Swapping side chains on a nanobody against a bacterial Smr/MutS family protein

The target was a bacterial Smr/MutS family protein, or possibly one domain of it: MDDYFDDPVPIEINGILDLHHFSPKDVKHLIGDYINECRKAGIYELRIIHGKGTGALRRTVHSLLNKSSKVRSFHLADETRGSWGATIVNLKR

The starting nanobody, numbered sequentially along its chain like the target: QVQLVESGGGLVQPGGSLRLSCAASGITFFISYMGWYRQAPGKQRELVARSYGSDNTKYADSVKGRFTISRDNDKSTVYLQMNSLKPEDTAVYYCNIQRIFRSAGGPYESWGQGTQVTVSS

In silico complex, binder last:
């Protein structure tokens, strides 16, 4: 009996990117490609969900956003009580 | 429009090797699963190998240890190295791309036209 291969779970181009289900090794390409797809769709405000965890994924995301020529600004979405599981990104037009 | 072009098929003796190539255009390579499927006459199309990102590969049990999928991001090309070929590997081999990001109005899966592999004693 042949096993079914795991199909990718599609992610909508709606401005929300949840990184919890992806390998950390792929985060750079996921963010870069998602930004490109959102800009093509006319979406310039994104919410990148990285979780609170140890902060490692958050720091990786922020480093990538700082380096991107397509990002105008970004900030943590929820600063109350230190619940910073997501980053809001404003893209250049 | 995504276009996939397979090449590298042919006639080979049992125990031989072939290297299939699938060149992709019209798509960002890293945001896609790329893979190889095959279909023998009278049989359903089956997964042979699939790759995504840095470390995600899957092989059919019948080809593990004999086939290797690889990719060249600069050329937007995925390869299938087929070693120790057997008559039961005879089939049309198809390249497949599945996009992880769903875009409005665009297809999320694309297939190549296929390349014939024939293993004959």
């Amino acid at each position: 009996m042949d096993d079914y291969f795991d199909d990718p779970v599609p992610i909508e181009i709606n401005g929300i990117l949840d990184l919890h289900h992806f390998s950390p090794k792929d985060v750079k390409h996921l963010i870069g490609d998602y930004i490109n797809e959102c800009r093509k769709a006319g979406i310039y405000e994104l919410r990148i969900i990285h979780g609170k965890g140890t902060g490692a994924l958050r720091r990786t995301v922020h480093s990538l956003l700082n380096k991107s020529s397509k990002v105008r600004s970004f900030h943590l979405a929820d600063e109350t009580r230190g619940s910073w599981g997501a980053t809001i990104v404003n893209l250049k037009r | 429009q995504v276009q996939l072009v397979e090449s590298g098929g042919g006639l080979v003796q049992p125990g031989g090797s072939l290297r299939l190539s699938c060149a992709a255009s019209g798509i960002t390579f890293f945001i896609s699963y790329m893979g190889w499927y095959r279909q023998a006459p009278g049989k359903q199309r089956e997964l042979v190998a699939r790759s995504y990102g840095s470390d995600n590969t899957k092989y059919a049990d019948s080809v593990k240890g004999r086939f290797t999928i690889s990719r060249d991001n600069d050329k937007s090309t995925v390869y299938l190295q087929m070693n120790s070929l057997k008559p039961e590997d005879t089939a049309v081999y198809y390249c497949n791309i599945q996009r992880i990001f769903r875009s409005a109005g665009g297809p999320y899966e694309s297939w190549g036209q296929g390349t014939q592999v024939t293993v004959s004693s």

Every structure and binding effect described here was computed, not measured.

1. The first round tried G53Y+N56H in the binder's CDR2, where both original residues only grazed the target's D26. The predicted consequence for complex formation was a loss. The variant could not be placed reliably on the target. Two larger rings may have crowded this loop, though neither swap was tested alone.

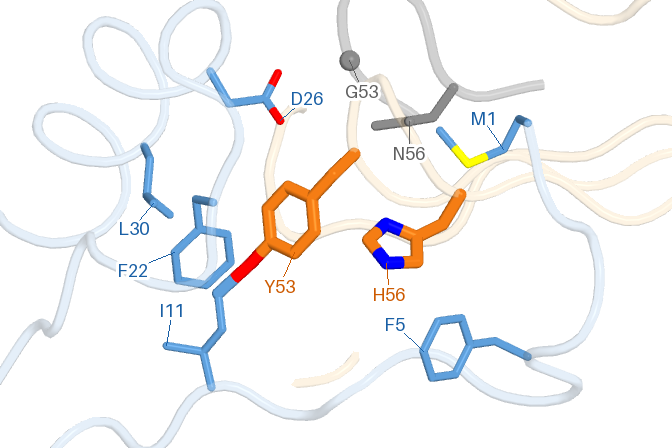
G53Y+N56H near the target's F22, D26 and L30, with old side chains in gray, new ones in orange and target residues in blue. Here and below, any dashes link polar atoms that lie close in one sampled model; the text goes by what most predictions agree on, which may be fewer bonds.

2. Next came S54P+R102P. The binder's S54 hydrogen-bonded to the target's D26, while R102 in CDR3 lay against the target's P10 and paired backbones with I11 and I13. With these swaps made, the binder was predicted to bind far worse, and no dependable binding geometry emerged. Proline has no backbone NH to donate, so it could have disrupted either set of hydrogen bonds.

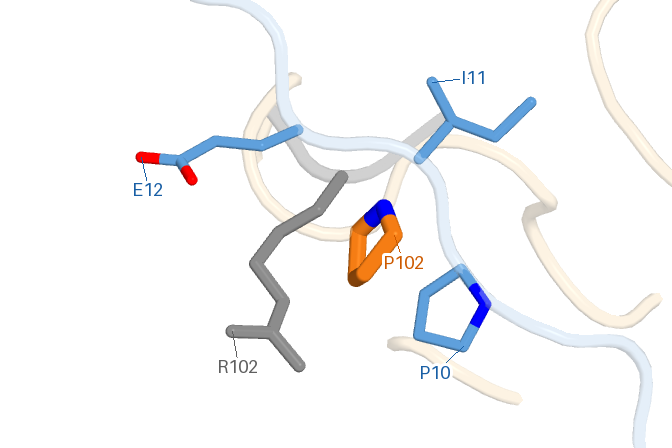
R102P beside the target's P10, I11 and E12.

3. S54H+F101L changed that same serine and a CDR3 phenylalanine nestled among the target's I11, I13, L30, D33 and Y34. Grafting the pair onto the starting design left its predicted grip about unchanged, so it was not kept. H54 preserved the bonds to the target's D26 and added contact with K25, while L101 reached all the old partners except L30. Histidine can hydrogen-bond and leucine is hydrophobic, so each probably covered the original job.

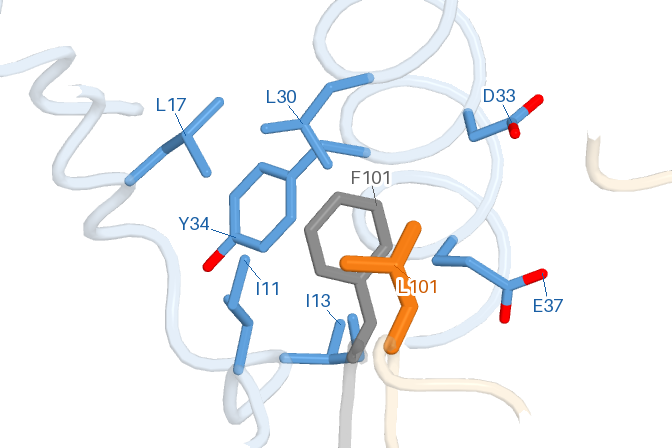
F101L among the target's I11, I13, L30, D33 and Y34.

4. Consider F30Y+Y33W+F101H. In CDR1, the binder's F30 rested on the target's H29 and its Y33 on the target's P8, while F101 filled the patch between I13 and Y34. Relative to the starting design, predicted affinity was lowered, and the complex became uncertain. A polar histidine seems a poor match for that largely hydrophobic patch, but the enlarged CDR1 rings could also have contributed.

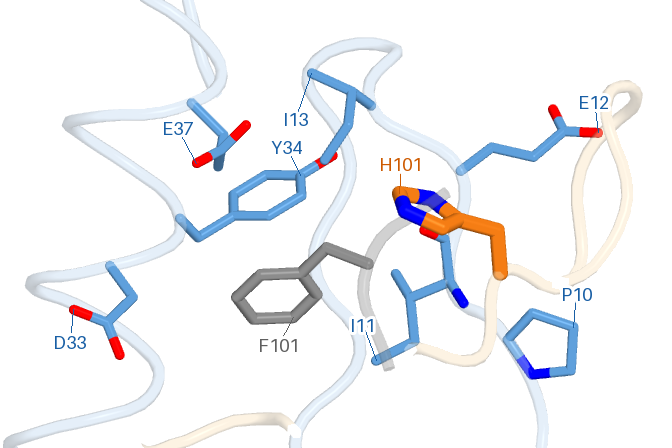
F101H laid onto the earlier design's pose, near the target's I11, I13 and Y34.

5. I31K+Y33I+R102V altered the binder's I31, which brushed the target's H29 and D33, along with Y33 over P8 and R102 over P10. The modelled effect on binding was a loss. With no trustworthy placement, there were no new contacts to explain it. Removing the tyrosine was one possible cause, since aromatic rings stack well against proline.

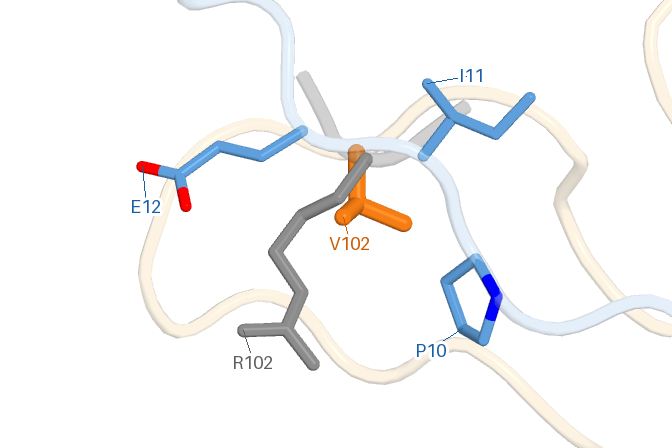
R102V next to the target's P10, I11 and E12.

6. S54D+F101I+S103T replaced the binder's serine at the target's D26, the phenylalanine in the hydrophobic patch, and a CDR3 serine just within reach of the target's I13. Once these swaps were made, the binder was expected to bind worse, and its position on the target was unresolved. The new aspartate may have been repelled by D26, and isoleucine may have fitted the patch less well than a flat ring.

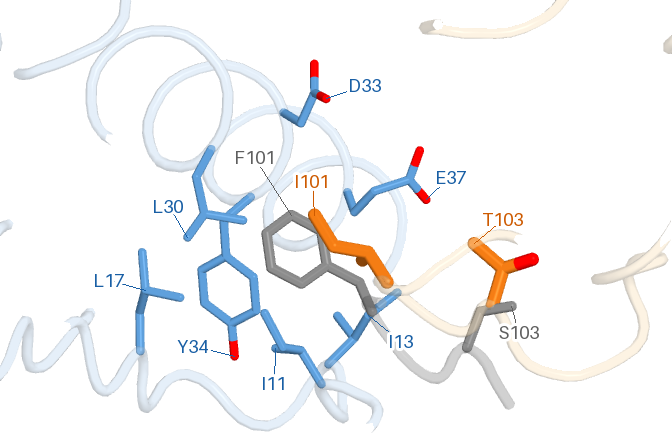
F101I+S103T near the target's I11, I13 and Y34.

7. In T28S+I31T+A104P, the binder's T28 had leaned on the target's D33, I31 had skimmed H29 and D33, and A104 in CDR3 had no lasting partner. Adding the trio improved the predicted grip, and this became the best design so far. S28 and T31 both hydrogen-bonded to the target's D33, and T31 also settled against H29 and L30. The binder's F101 extended to L17 and E37, R50 traded its salt bridge with D7 for contact with P8, and I100 slipped off P8. Small hydroxyl side chains plausibly suited this acidic helix face. P104 stayed clear of the target but may have stiffened its loop.

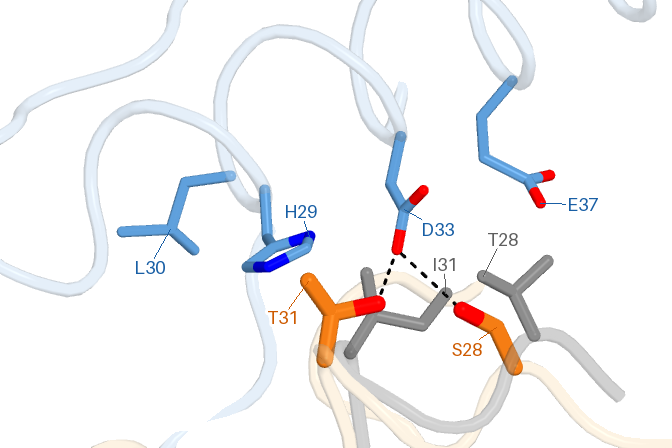
I31T+T28S against the target's H29, L30 and D33.

8. Take Y33N+S54R+S103D, with the binder's Y33 on the target's P8, S54 at K25 and D26, and S103 at the fringe of I13. Compared with the best design so far, predicted affinity fell sharply, and no convincing complex formed. Arginine might seem a natural partner for D26, but it would also bring bulk and positive charge next to K25. Losing the tyrosine or adding an acid near the target's E12 could have hurt too.

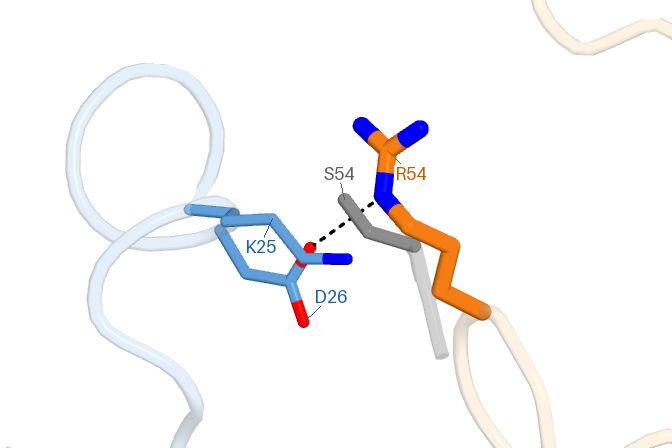
S54R beside the target's K25 and D26.

9. Y33M+I100V+R102L changed that tyrosine and two CDR3 residues that paired backbones with the target's I11. The binder's I100 also touched I11 and F22, and R102 covered P10. For complex formation, the computed result was a loss. Yet M33 still met the target's P8, V100 and L102 kept the old contacts, and V100 added P8. Elsewhere, the binder's R50 shifted from D6 and P8 back to D7, Y52 and K58 found new contacts, and F101 lost L17. These mixed changes did not clearly explain the drop.

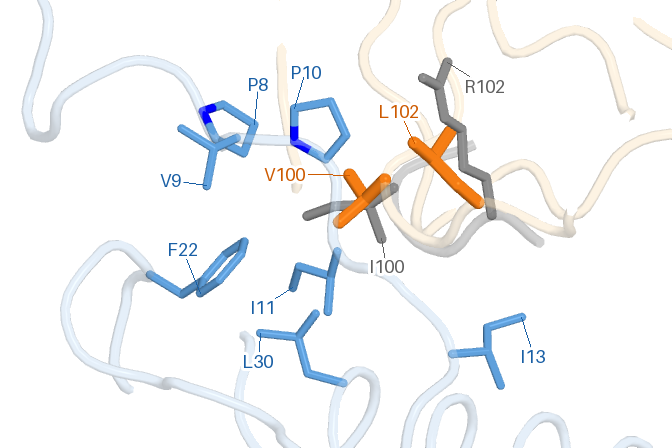
I100V+R102L along the target's P8, P10, I11 and F22.

10. F30H+Y52S+R102W replaced the binder residues lying against the target's H29, F22 and P10, respectively. With all of them in place, the binder was predicted to bind about equally well, and the swaps were set aside. H30 stayed on H29, and W102 spread over P10, I11 and E12, with backbone bonds to I11 and I13. S52 left F22 and only grazed P8, which the binder's R50 lost. The tryptophan's broader coverage may have offset the missing tyrosine.

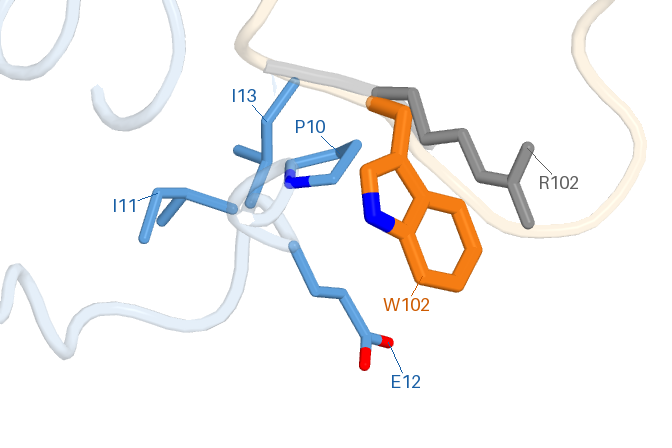
R102W over the target's P10, I11, E12 and I13.

11. S54D+K58R involved the binder's serine at the target's K25 and D26, and a CDR2 lysine that formed a salt bridge with D6. Grafting the pair onto the best design so far loosened its modelled grip. D54 made no consistent contact, R58 lay against the target's F5 instead of bridging to D6, and the binder's F101 lost L17. As in round 6, repulsion between D54 and the target's D26 was a plausible cause, though the lost salt bridge may also have mattered.

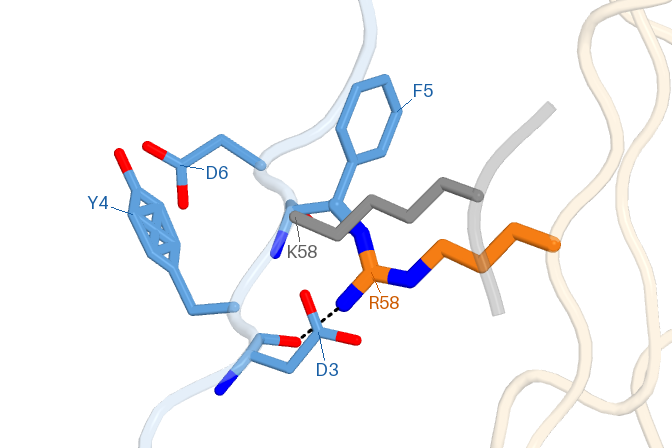
K58R near the target's F5 and D6.

12. Now consider T31V+I100L. The binder's T31 sat against the target's H29, L30 and D33 and hydrogen-bonded to the last, while I100 met I11 and F22. Predicted affinity was neither clearly raised nor lowered, so the earlier design stayed. V31 kept the packing without the hydrogen bond, L100 reproduced the isoleucine's contacts, and F101 lost the target's L17. Valine is shaped much like threonine, which suggested that a compact fit mattered more at position 31 than the hydroxyl did.

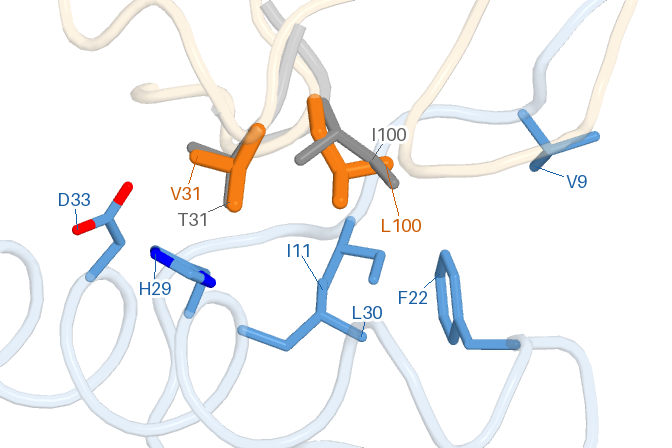
I100L+T31V with the target's I11, F22, H29, L30 and D33.

13. S54R+R102P revisited the binder's links to the target's K25 and D26 on one side and to P10 and the I11 backbone on the other. The predicted consequence was a large loss, with no credible docked arrangement. Each swap had already appeared in a steep decline with different companions. Both were therefore suspect, arginine for crowding K25 and proline for disturbing the backbone pairing, but neither was isolated.

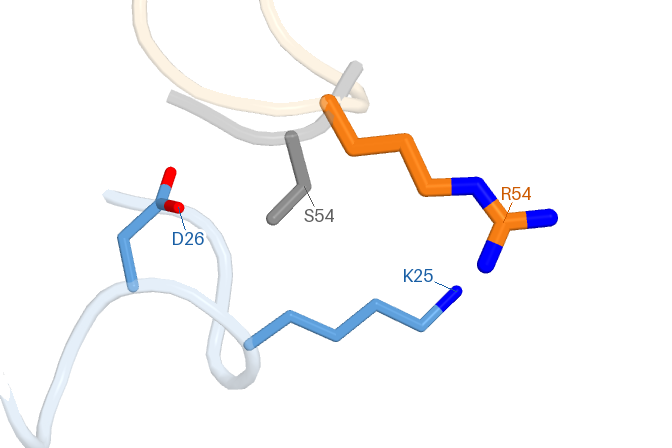
S54R at the target's K25 and D26.

14. R99T+F101G+S103D lay entirely in CDR3. The binder's R99 and S103 lightly touched the target's E37 and I13, while F101 contacted I11, I13, L17, L30, D33, Y34 and E37. With these changes, the binder was expected to bind far worse, and it found no well-defined position. Glycine would leave the hydrophobic patch empty, and the other swaps made the loop more negative against an acidic surface.

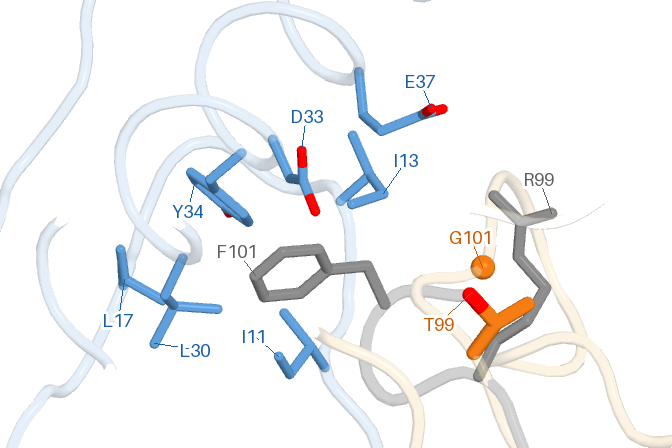
F101G+R99T facing the target's I11, I13, Y34 and E37.

15. R50S+G53M returned to CDR2, where the binder's R50 hydrogen-bonded to the backbone of the target's D6 and touched P8, and G53 hardly reached D26. Adding the pair tightened the predicted grip, making this the best design so far. S50 had no persistent partner, but M53 lay across the target's F22, D26 and L30. The binder's S28 moved its hydrogen bond from D33 to E37, Y52 shifted from F22 to P8, and S54 lost K25. Flexible methionine may have filled a space that the rigid tyrosine of round 1 could not, although removing the arginine might also have helped.

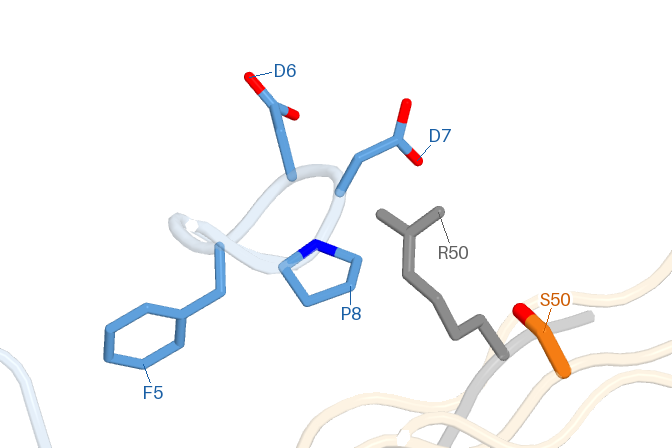
R50S near the target's D6, D7 and P8.

16. Take F30I+Y52F, with the binder's F30 then against the target's D26 and H29, and Y52 against P8. Relative to the best design so far, computed affinity was raised, and both swaps were carried forward. I30 kept H29, while F52 turned to the target's F22, as did the binder's I100. Meanwhile M53 left F22, and S28 lost D33 and E37. Dropping the tyrosine hydroxyl may have favored a more hydrophobic cluster around F22, but the contacts did not show which swap mattered.

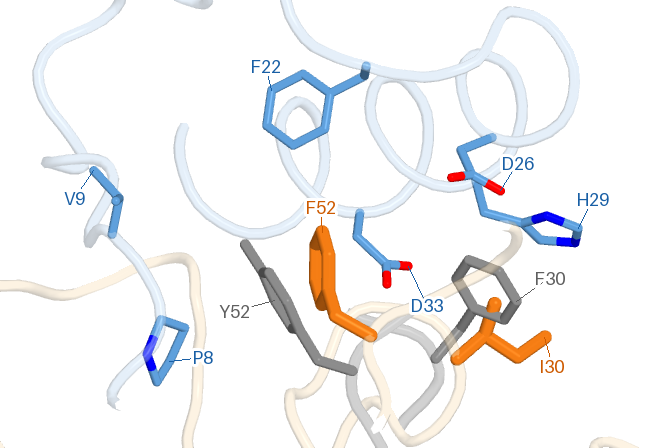
Y52F+F30I among the target's P8, F22, D26 and H29.

17. Q98H+F101I+E109R changed the binder's Q98, which touched the target's P8, the phenylalanine in the hydrophobic patch, and E109, which had no regular partner. The predicted effect on complex formation was a loss. H98 came away from P8, I101 no longer reached L30, and R109 only brushed the target's D2. A hydrogen bond from the binder's S28 to D33 and a salt bridge from R99 to E37 apparently did not compensate. Leucine had also lost L30 in round 3 without clear cost, so isoleucine's branching or the lost P8 contact seemed likelier causes.

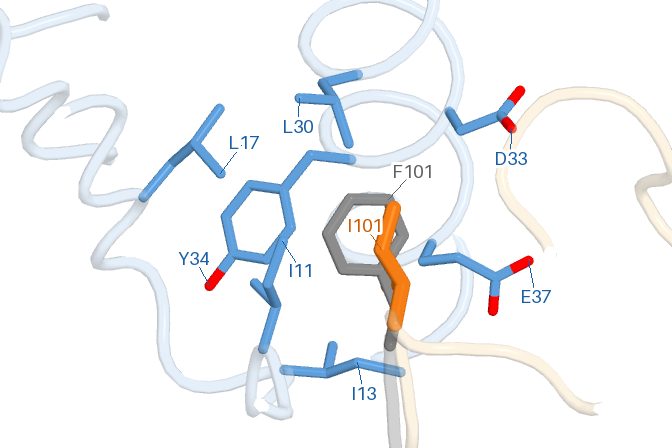
F101I amid the target's I11, I13, L30, Y34 and E37.

The best design overall came from round 16 and carried T28S+F30I+I31T+R50S+Y52F+G53M+A104P. It had a confidently modelled interface and was predicted to bind far better than the starting nanobody.

Its sequence was: QVQLVESGGGLVQPGGSLRLSCAASGISFITSYMGWYRQAPGKQRELVASSFMSDNTKYADSVKGRFTISRDNDKSTVYLQMNSLKPEDTAVYYCNIQRIFRSPGGPYESWGQGTQVTVSS

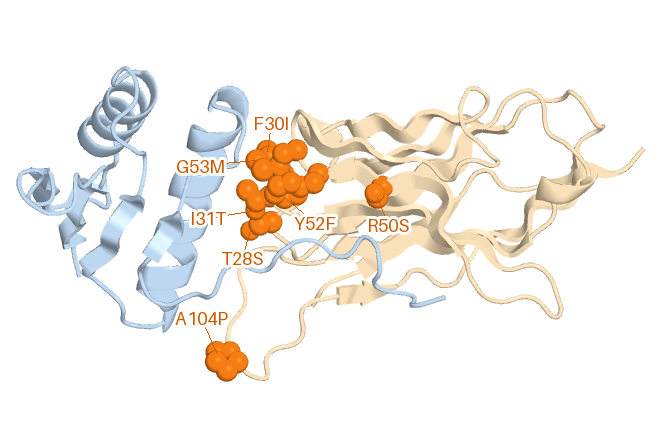
The whole final complex, with the target in pale blue, the binder in pale orange and side chains that differ from the start as orange spheres.

Because swaps always came in groups, the lessons for single positions are inferences. The predictions favor a CDR3 that pairs backbones with the target's I11 and I13. On the binder, that means isoleucine or leucine at 100, phenylalanine at 101 to fill the patch around the target's I13, L30 and Y34, and arginine or tryptophan at 102 over P10. Leucine was tolerated at 101.

In CDR1, they favor a compact threonine or valine at 31 against the target's H29, L30 and D33, with isoleucine at 30 and the original tyrosine at 33 over P8. In CDR2, they favor phenylalanine at 52 against the target's F22, flexible methionine at 53 over D26 and L30, and an uncharged hydrogen-bonding residue at 54 for D26. The binder's arginine at 50 appeared dispensable.

The swaps to avoid are those that repeatedly accompanied weaker predicted binding: proline at 102, a charge of either sign at 54, isoleucine at 101, aspartate at 103, and every replacement tried for the binder's Y33. Histidine and glycine at 101 also looked unfavorable, though each was tried only once.